# Substitutions in a minibinder against a Streptococcus PfkB family carbohydrate kinase

Target sequence: MSKIVVVGSISMDLVMRTKRIPEGGETIFGDSFNIVPGGKGANQAVAIGRLSSVEDNIYIFGNVGEDIFSADLLSNLQNNDISTAYVGTVPQSTGVAQITLYGGDNRIIYYPGANREFN

Starting binder, the first reference: GESYVASVFRLDGKYEVRIYFSEDEGDNIVTIAVRDLADEDEDDFEEFEVEAEPYNLADVVVESTRDYVRSR

Predicted structure:
């Protein structure tokens, strides 16, 4: 049994699938929209949990905000057997990645939010 | 400057694995460093890089690491 520590970002991915990017001022319909837990730190912790022994204890050090995303992000980590005991809650928005997928390509707008508190 | 984060863990009771990535936007490179625990030199890591998008990072890292250790 080991304690494994991951330090990194915790964020929510807002994933829109579309056929194309709209022009300025244009409204188009997206094909699908999904809200998915993300963050390089959080996703790495999940990877480590899949590679390491089931008896290992995995901890993530990072920050979330005080908003509707933070509870879902903490629950996702816990459901993947990652301890959130060292996740801070800070007075900033939870990090968000706005991801548009179209034609095999992507556009990502990332707002670090609470993740800035660890720089 | 760039920010790098390393995670250190044991794999199959035989390897020490370190994973490095940057929190910089647009940096999709993950470096995986592996050392056989039987090696006396605690700095003798073999490193390789993989490119991972945020949405597939966990899958890419797991598959790449397992493929590497199985090839040894």
């Amino acid at each position: 049994m080991s304690k494994i520590v991951v330090v990194g970002s915790i964020s929510m991915d807002l994933v829109m699938r579309t056929k194309r990017i709209p022009e300025g001022g244009e409204t188009i319909f997206g094909d699908s929209f999904n809200i998915v837990p993300g963050g390089k730190g959080a996703n790495q912790a999940v990877a480590i949990g899949r590679l390491s022994s089931v008896e290992d204890n995995i901890y993530i050090f990072g920050n979330v905000g005080e908003d509707i995303f933070s509870a879902d992000l903490l629950s996702n980590l816990q459901n993947n057997d990652i301890s959130t005991a060292y996740v801070g809650t800070v007075p900033q928005s939870t990090g968000v990645a706005q991801i548009t997928l179209y034609g095999g390509d992507n556009r990502i707008i990332y707002y670090p939010g609470a993740n800035r508190e660890f720089n | 400057g760039e920010s790098y984060v390393a995670s250190v863990f044991r794999l199959d009771g035989k390897y020490e694995v370190r994973i490095y990535f940057s929190e910089d936007e647009g940096d999709n490179i993950v470096t995986i460093a592996v050392r056989d625990l039987a090696d006396e030199d605690e700095d003798d890591f073999e490193e390789f890089e993989v490119e991972a998008e945020p949405y597939n990072l966990a899958d890419v890292v797991v598959e790449s690491t397992r493929d590497y250790v199985r090839s040894r």

All structures and binding outcomes here are computed, not measured.

## Variant 1

After p.Leu11Ile, does binding to the target go down?

Prediction: No, it stays about level, and the reference stands. Either isomer at this first-strand position rests against target Leu51, although binder Val5 loses touch with target Val7.

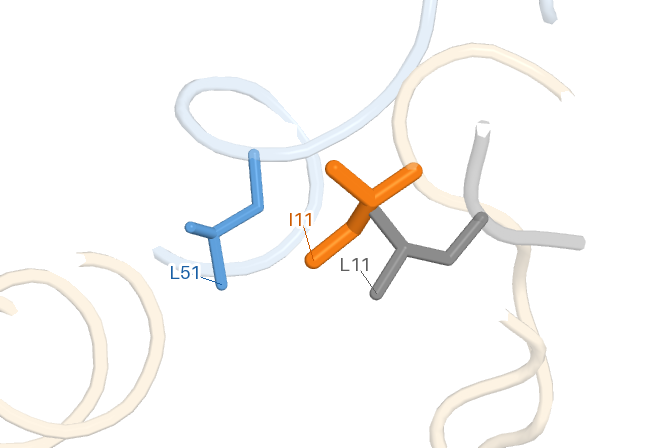
The p.Leu11Ile site beside target Leu51, with the old side chain gray, the new one orange and target residues blue. Each close-up shows one of several predicted models, with close polar atoms joined by dashes; the text follows the consensus of the predictions, so the two can differ.

## Variant 2

Does p.Ser3Tyr with p.Ser7Trp leave binding unchanged?

Prediction: No, it falls sharply, and the pair is dropped. No reliable complex emerges. Binder Ser3, in a loop, has no lasting contact, while strand residue Ser7 grazes target Val5, Val6, Gln44 and Ile48. Tryptophan may crowd that space, though neither substitution is tested alone.

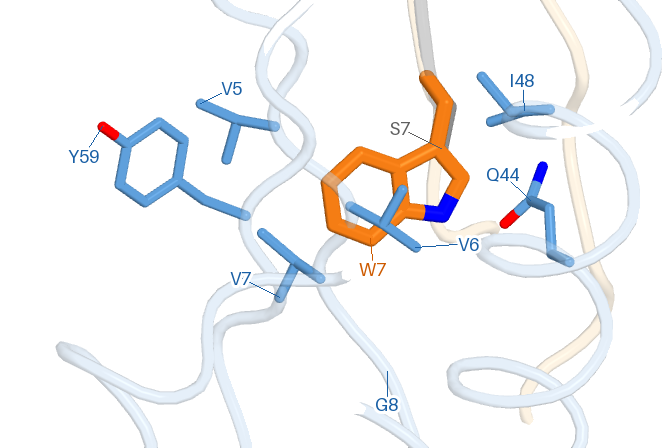
The p.Ser7Trp site, overlaid on the reference pose, near target Val5, Val6, Gln44 and Ile48.

## Variant 3

Would p.Tyr55Trp with p.Val61Ile make binding worse or better?

Prediction: Better, and this becomes the reference. In the binder's loop, Tyr55 has no stable contact, whereas tryptophan reaches target Ile99, Leu101 and Asn106. Helix position 61 keeps its contact with target Ala47. The larger ring plausibly covers more nonpolar surface, but isoleucine may contribute too.

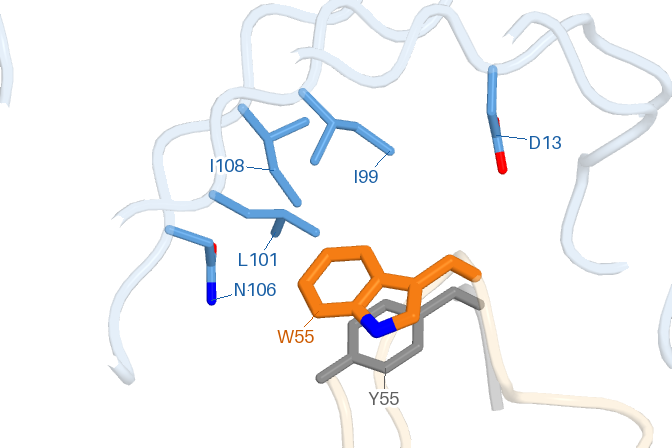
The p.Tyr55Trp site with target Ile99, Leu101 and Asn106.

## Variant 4

Is the variant with p.Phe9Thr and p.Leu11Ile the better binder?

Prediction: No, it is worse and is set aside. Binder Phe9, on the first strand, nestles among target Ile4, Ile48, Leu51 and Ser52; threonine offers only a hydrogen bond to Ser52. Binder Ile11 just brushes target Leu51, and contacts with target Lys40, Gln44 and Tyr110 are lost elsewhere. Since p.Leu11Ile alone is neutral, the missing ring is the likelier cause.

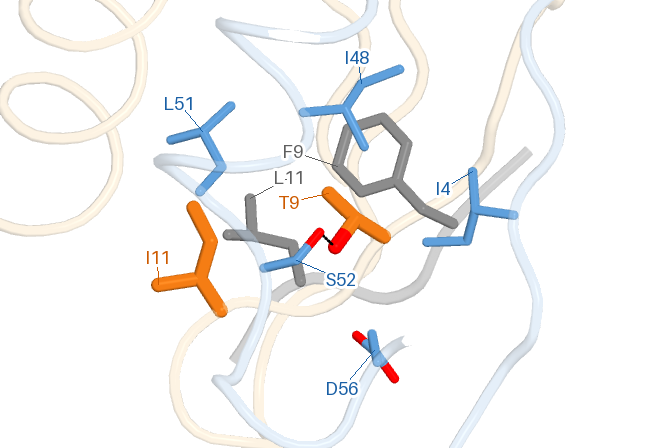
The p.Phe9Thr and p.Leu11Ile sites with target Ile4, Ile48, Leu51 and Ser52.

## Variant 5

After p.Phe9Asp and p.Glu53Thr, does binding go down?

Prediction: Yes, steeply, with no dependable placement of the binder. The reference stands. Aspartate brings a charge to the largely hydrophobic patch that binder Phe9 covers, probably a costly exchange. Binder loop residue Glu53 only skims target Asn106, but its share cannot be separated.

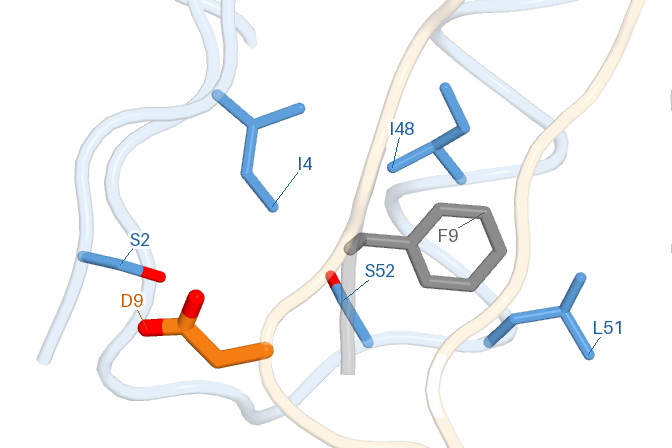
The p.Phe9Asp site, overlaid on the reference pose, among target Ile4, Ile48, Leu51 and Ser52.

## Variant 6

Does p.Val5Arg leave binding unchanged?

Prediction: No, it rises, and arginine joins the reference. Both side chains at this strand position lie against target Val7. Arginine's aliphatic stem can stand in for valine, but the contacts do not explain the gain.

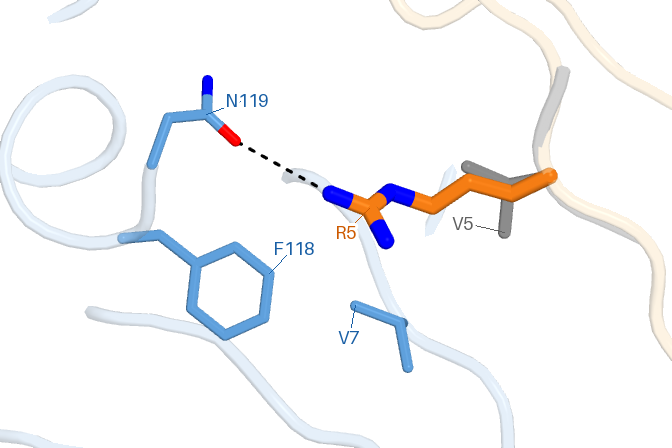
The p.Val5Arg site with target Val7 and Phe118.

## Variant 7

Would p.Thr65Trp make binding worse or better?

Prediction: Much worse, so threonine stays. Binder Thr65 meets target Leu51 from the helix, while the tryptophan variant yields no trustworthy complex. The bulky ring may not fit between the two helices.

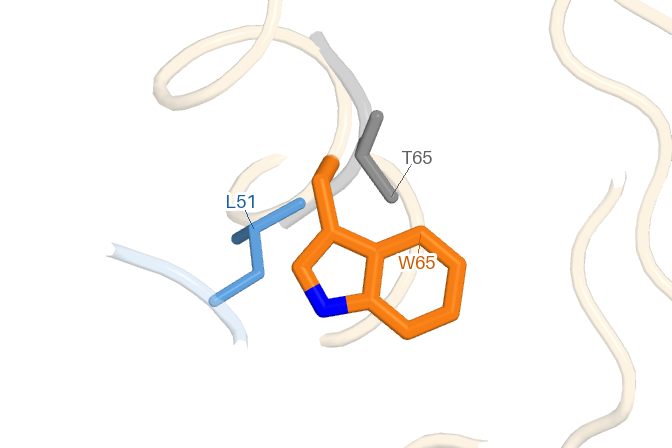
The p.Thr65Trp site beside target Leu51.

## Variant 8

Is the p.Ala6Met variant the better binder?

Prediction: Yes, and it becomes the reference. Neither residue at this strand position consistently touches the target, so contacts give no explanation. An effect on the binder's own fold is possible.

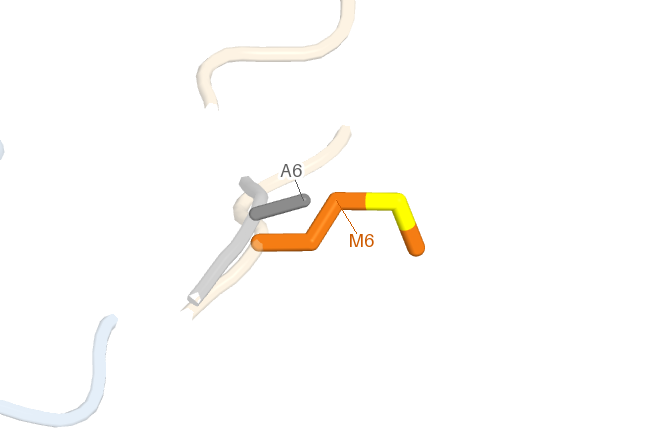
The p.Ala6Met site, with no target residue near enough to show.

## Variant 9

After p.Arg5Phe and p.Glu25Trp, does binding go down?

Prediction: No, it holds roughly level, and neither is kept. Binder position 5 still touches target Val7. Binder loop residue Glu25 hydrogen-bonds to target Ser9 and touches Lys40 and Tyr110; tryptophan instead lies against Ala97, Ile108 and Tyr110. Binder Ser7 and Glu23 gain hydrogen bonds to the target backbone, so gains and losses may cancel.

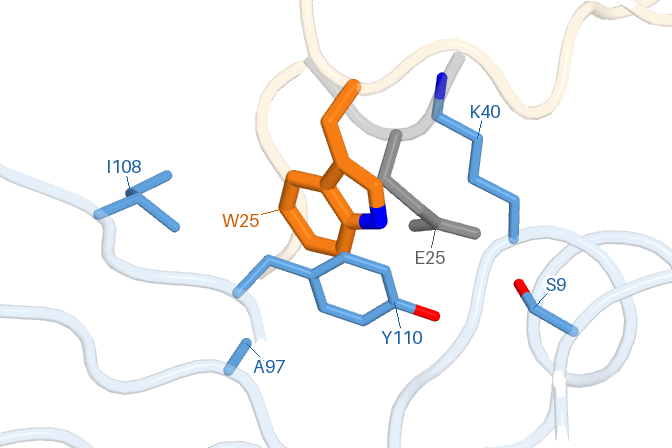
The p.Glu25Trp site with target Ser9, Lys40, Ala97, Ile108 and Tyr110.

## Variant 10

Does p.Asp24Glu with p.Thr65Asp leave binding unchanged?

Prediction: No, it declines, and the reference stands. Binder loop position 24 loses its backbone hydrogen bond to target Lys40. Binder Glu25 loses its contacts, while Glu23 takes over at target Ser9. Binder Asp65 still touches target Leu51, putting a charge against a nonpolar side chain. Either substitution could be responsible.

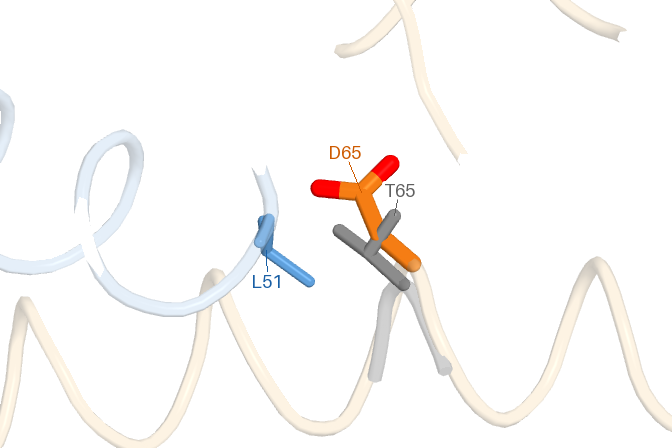
The p.Thr65Asp site beside target Leu51.

## Variant 11

Would p.Ser7Asp with p.Pro54Gln make binding worse or better?

Prediction: Far worse, and both are discarded. At binder loop position 54, glutamine keeps the backbone hydrogen bond to target Asn43 but loses proline's contact with Ile99 and Ile108. Binder Asp7, like serine, makes only glancing contact, and contacts with target Val7, Lys40 and Ile48 disappear elsewhere. Losing proline's rigid ring and adding charge near hydrophobic residues could both hurt.

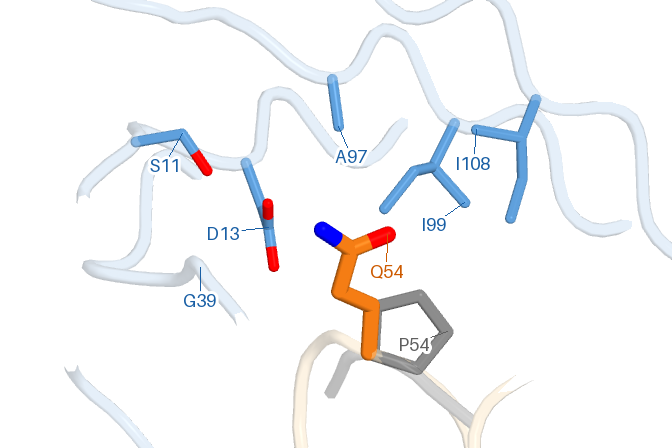
The p.Pro54Gln site with target Ile99 and Ile108.

## Variant 12

Is the variant with p.Phe21Val and p.Glu53Gln the better binder?

Prediction: Yes, and both enter the reference. On the binder's second strand, valine keeps phenylalanine's contacts with target Lys40 and Gln44, while position 53 still only grazes target Asn106. Target Gln44 gains a hydrogen bond from binder Ser7 and contact with binder Ile19. The smaller side chain may allow a closer fit, though removing a charge could also matter.

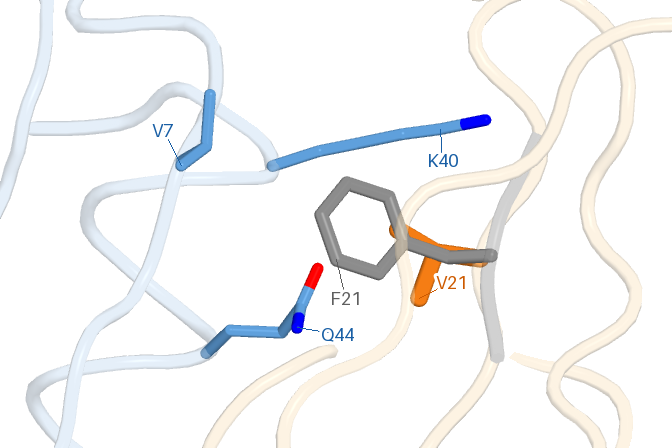
The p.Phe21Val site with target Val7, Lys40 and Gln44.

## Variant 13

After p.Tyr4Met, does binding go down?

Prediction: Yes, so tyrosine stays. Neither side chain at this strand position holds a target contact, suggesting an indirect effect. Binder Ser22 and Asp24 lose backbone hydrogen bonds to target Lys40, and binder Ile19 leaves target Gln44. A new salt bridge from binder Glu23 to that lysine apparently fails to compensate.

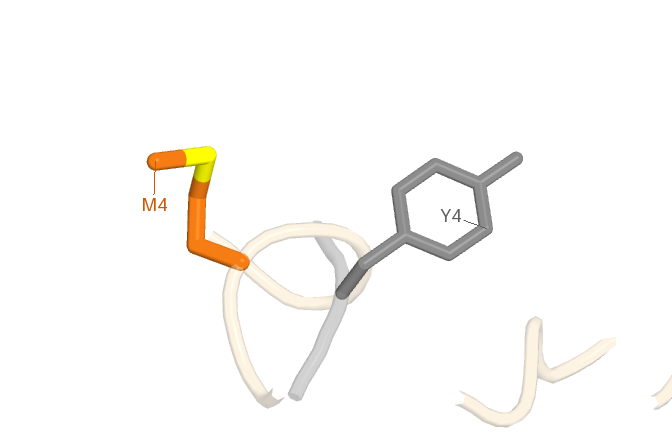
The p.Tyr4Met site, with no target residue near enough to show.

## Variant 14

Does p.Leu57Met leave binding unchanged?

Prediction: Yes, essentially, and leucine stays. Both residues reach from the binder's helix to target Lys40 and Asn43, probably because they are similarly sized and nonpolar.

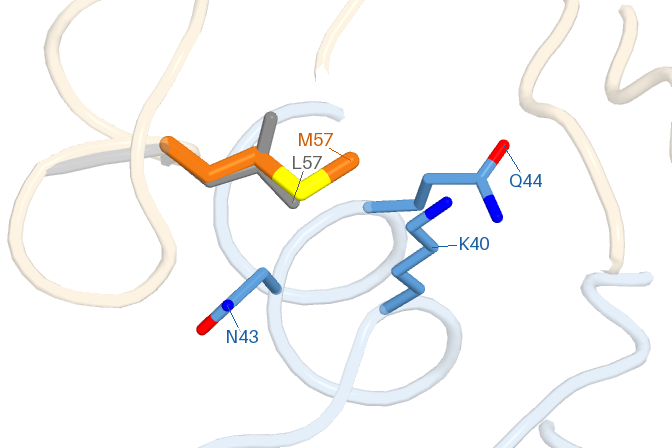
The p.Leu57Met site with target Lys40, Asn43 and Gln44.

## Variant 15

Would p.Leu11Tyr with p.Leu57Met make binding worse or better?

Prediction: Neither, so the reference stands. Binder Met57 again preserves leucine's contacts, and Tyr11 still leans on target Leu51. Position 11 seems to accept aliphatic and aromatic side chains alike.

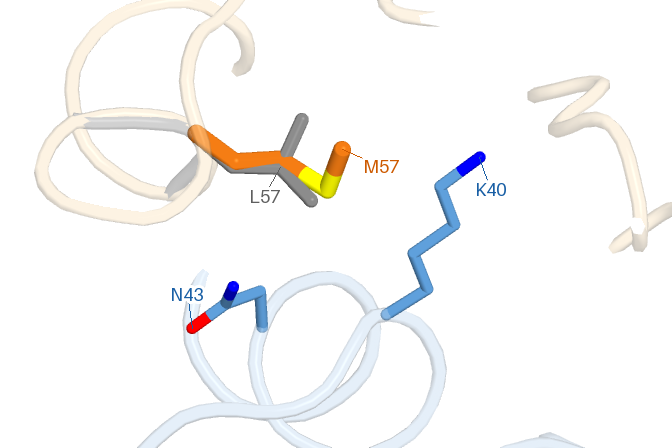
The p.Leu57Met site with target Lys40 and Asn43.

## Variant 16

Is the variant with p.Thr65Val and p.Arg70Ala the better binder?

Prediction: No, it is worse and is dropped. On the binder's helix, Val65 still meets target Leu51, and position 70 has no lasting contact either way. Target Lys40 trades backbone hydrogen bonds with binder Ser22 and Asp24 for bonds to Glu23 and Asn28, and binder Glu25 leaves target Tyr110. This rearrangement may explain the decline, but its trigger is unclear.

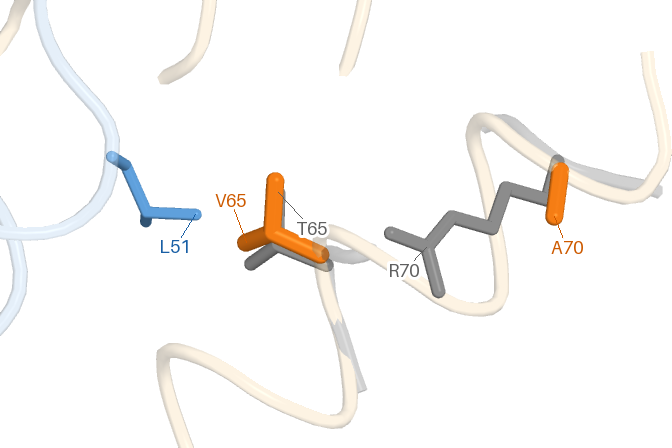
The p.Thr65Val and p.Arg70Ala sites with target Leu51.

## Variant 17

After p.Ala58Ser, does binding go down?

Prediction: No, it stays about level, and alanine remains. From the binder's helix, alanine fits against target Asn43, Val46 and Ala47. Serine keeps the Asn43 contact and hydrogen-bonds to Arg50 and the Ala47 backbone, apparently an even trade.

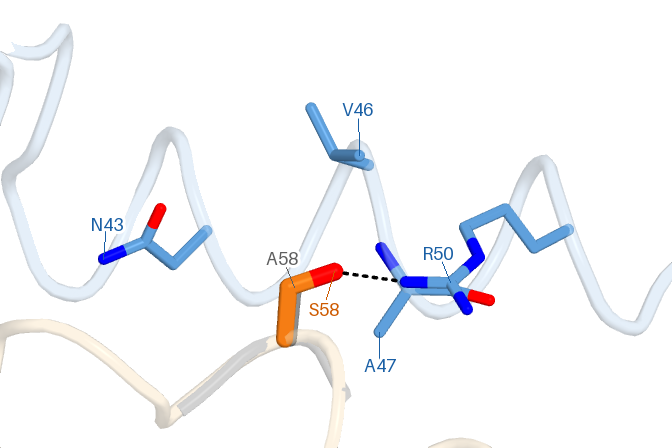
The p.Ala58Ser site with target Asn43, Val46, Ala47 and Arg50.

## Variant 18

Does p.Asp27Glu leave binding unchanged?

Prediction: No, it falls, so aspartate stays. Binder loop position 27 loses its backbone hydrogen bond to target Lys40, as do Ser22 and Asp24, although Glu23 gains a salt bridge there. Binder Glu25 also leaves target Tyr110. With charge conserved, the longer side chain probably disturbs the loop's shape.

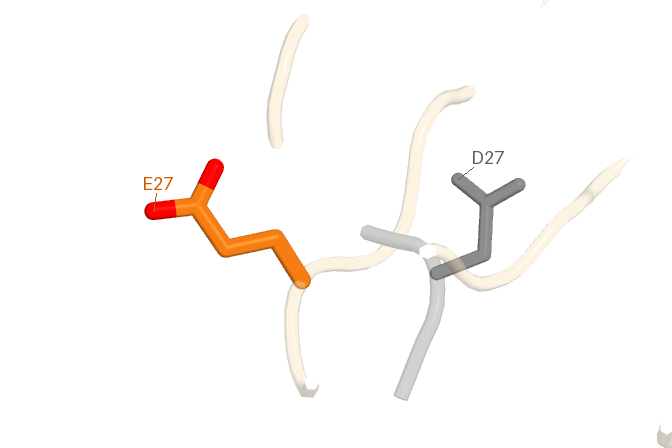
The p.Asp27Glu site, with the reference overlaid on the new pose and no target residue near enough to show.

## Variant 19

Would p.Ile61Glu make binding worse or better?

Prediction: Much worse, and isoleucine stays. Binder Ile61 sits on the helix against target Gln44 and Ala47, whereas glutamate gives no credible complex. Burying a charge where valine and isoleucine both fit is the likely problem.

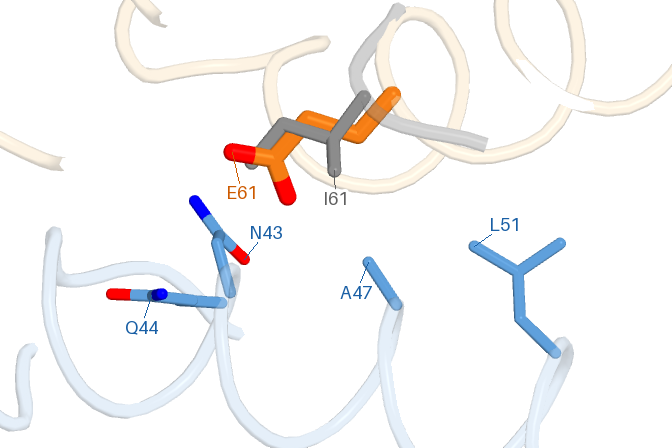
The p.Ile61Glu site with target Asn43, Gln44, Ala47 and Leu51.

## What the predictions favor

Variant 12 is the best overall, carrying p.Val5Arg, p.Ala6Met, p.Phe21Val, p.Glu53Gln, p.Tyr55Trp and p.Val61Ile. Its modelled interface is confident, and it is predicted to bind far better than the starting design.

Final binder: GESYRMSVFRLDGKYEVRIYVSEDEGDNIVTIAVRDLADEDEDDFEEFEVEAQPWNLADVIVESTRDYVRSR

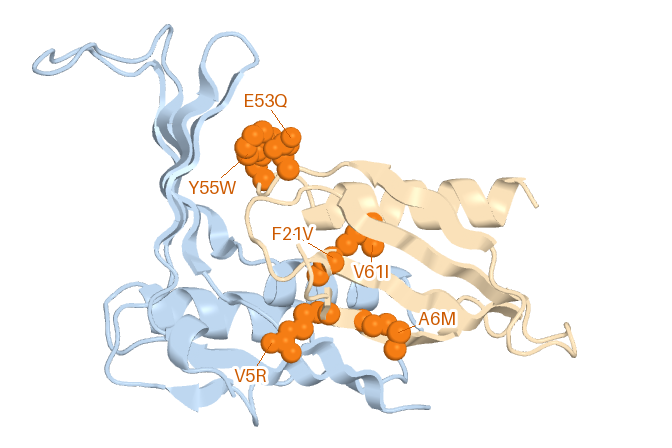
The final complex, with the target pale blue, the binder pale orange and substituted side chains as orange spheres.

The predictions favor nonpolar cover for the target helix from Lys40 to Leu51: an aromatic ring at binder position 9, a compact hydrophobic residue at 61, and valine at 21, tested only alongside Gln53. Binder position 11 tolerates leucine, isoleucine or tyrosine, 57 takes leucine or methionine, and 58 takes alanine or serine. Binder Pro54 and Trp55 cover the neighboring target patch of Ile99, Leu101 and Ile108. Arg5 and Met6 help for reasons the contacts leave open.

The favored polar contacts are backbone hydrogen bonds from binder Ser22, Asp24 and Asp27 to target Lys40, a hydrogen bond from binder Ser7 to target Gln44, and a salt bridge from binder Asp59 to target Arg50.

The predictions argue against glutamate at binder positions 27 and 61, tryptophan at 65 and methionine at 4. Less certainly, because these substitutions come in pairs, they discourage small polar residues at 9, bulk or charge at 7, and replacing Asp24, Pro54 or Thr65.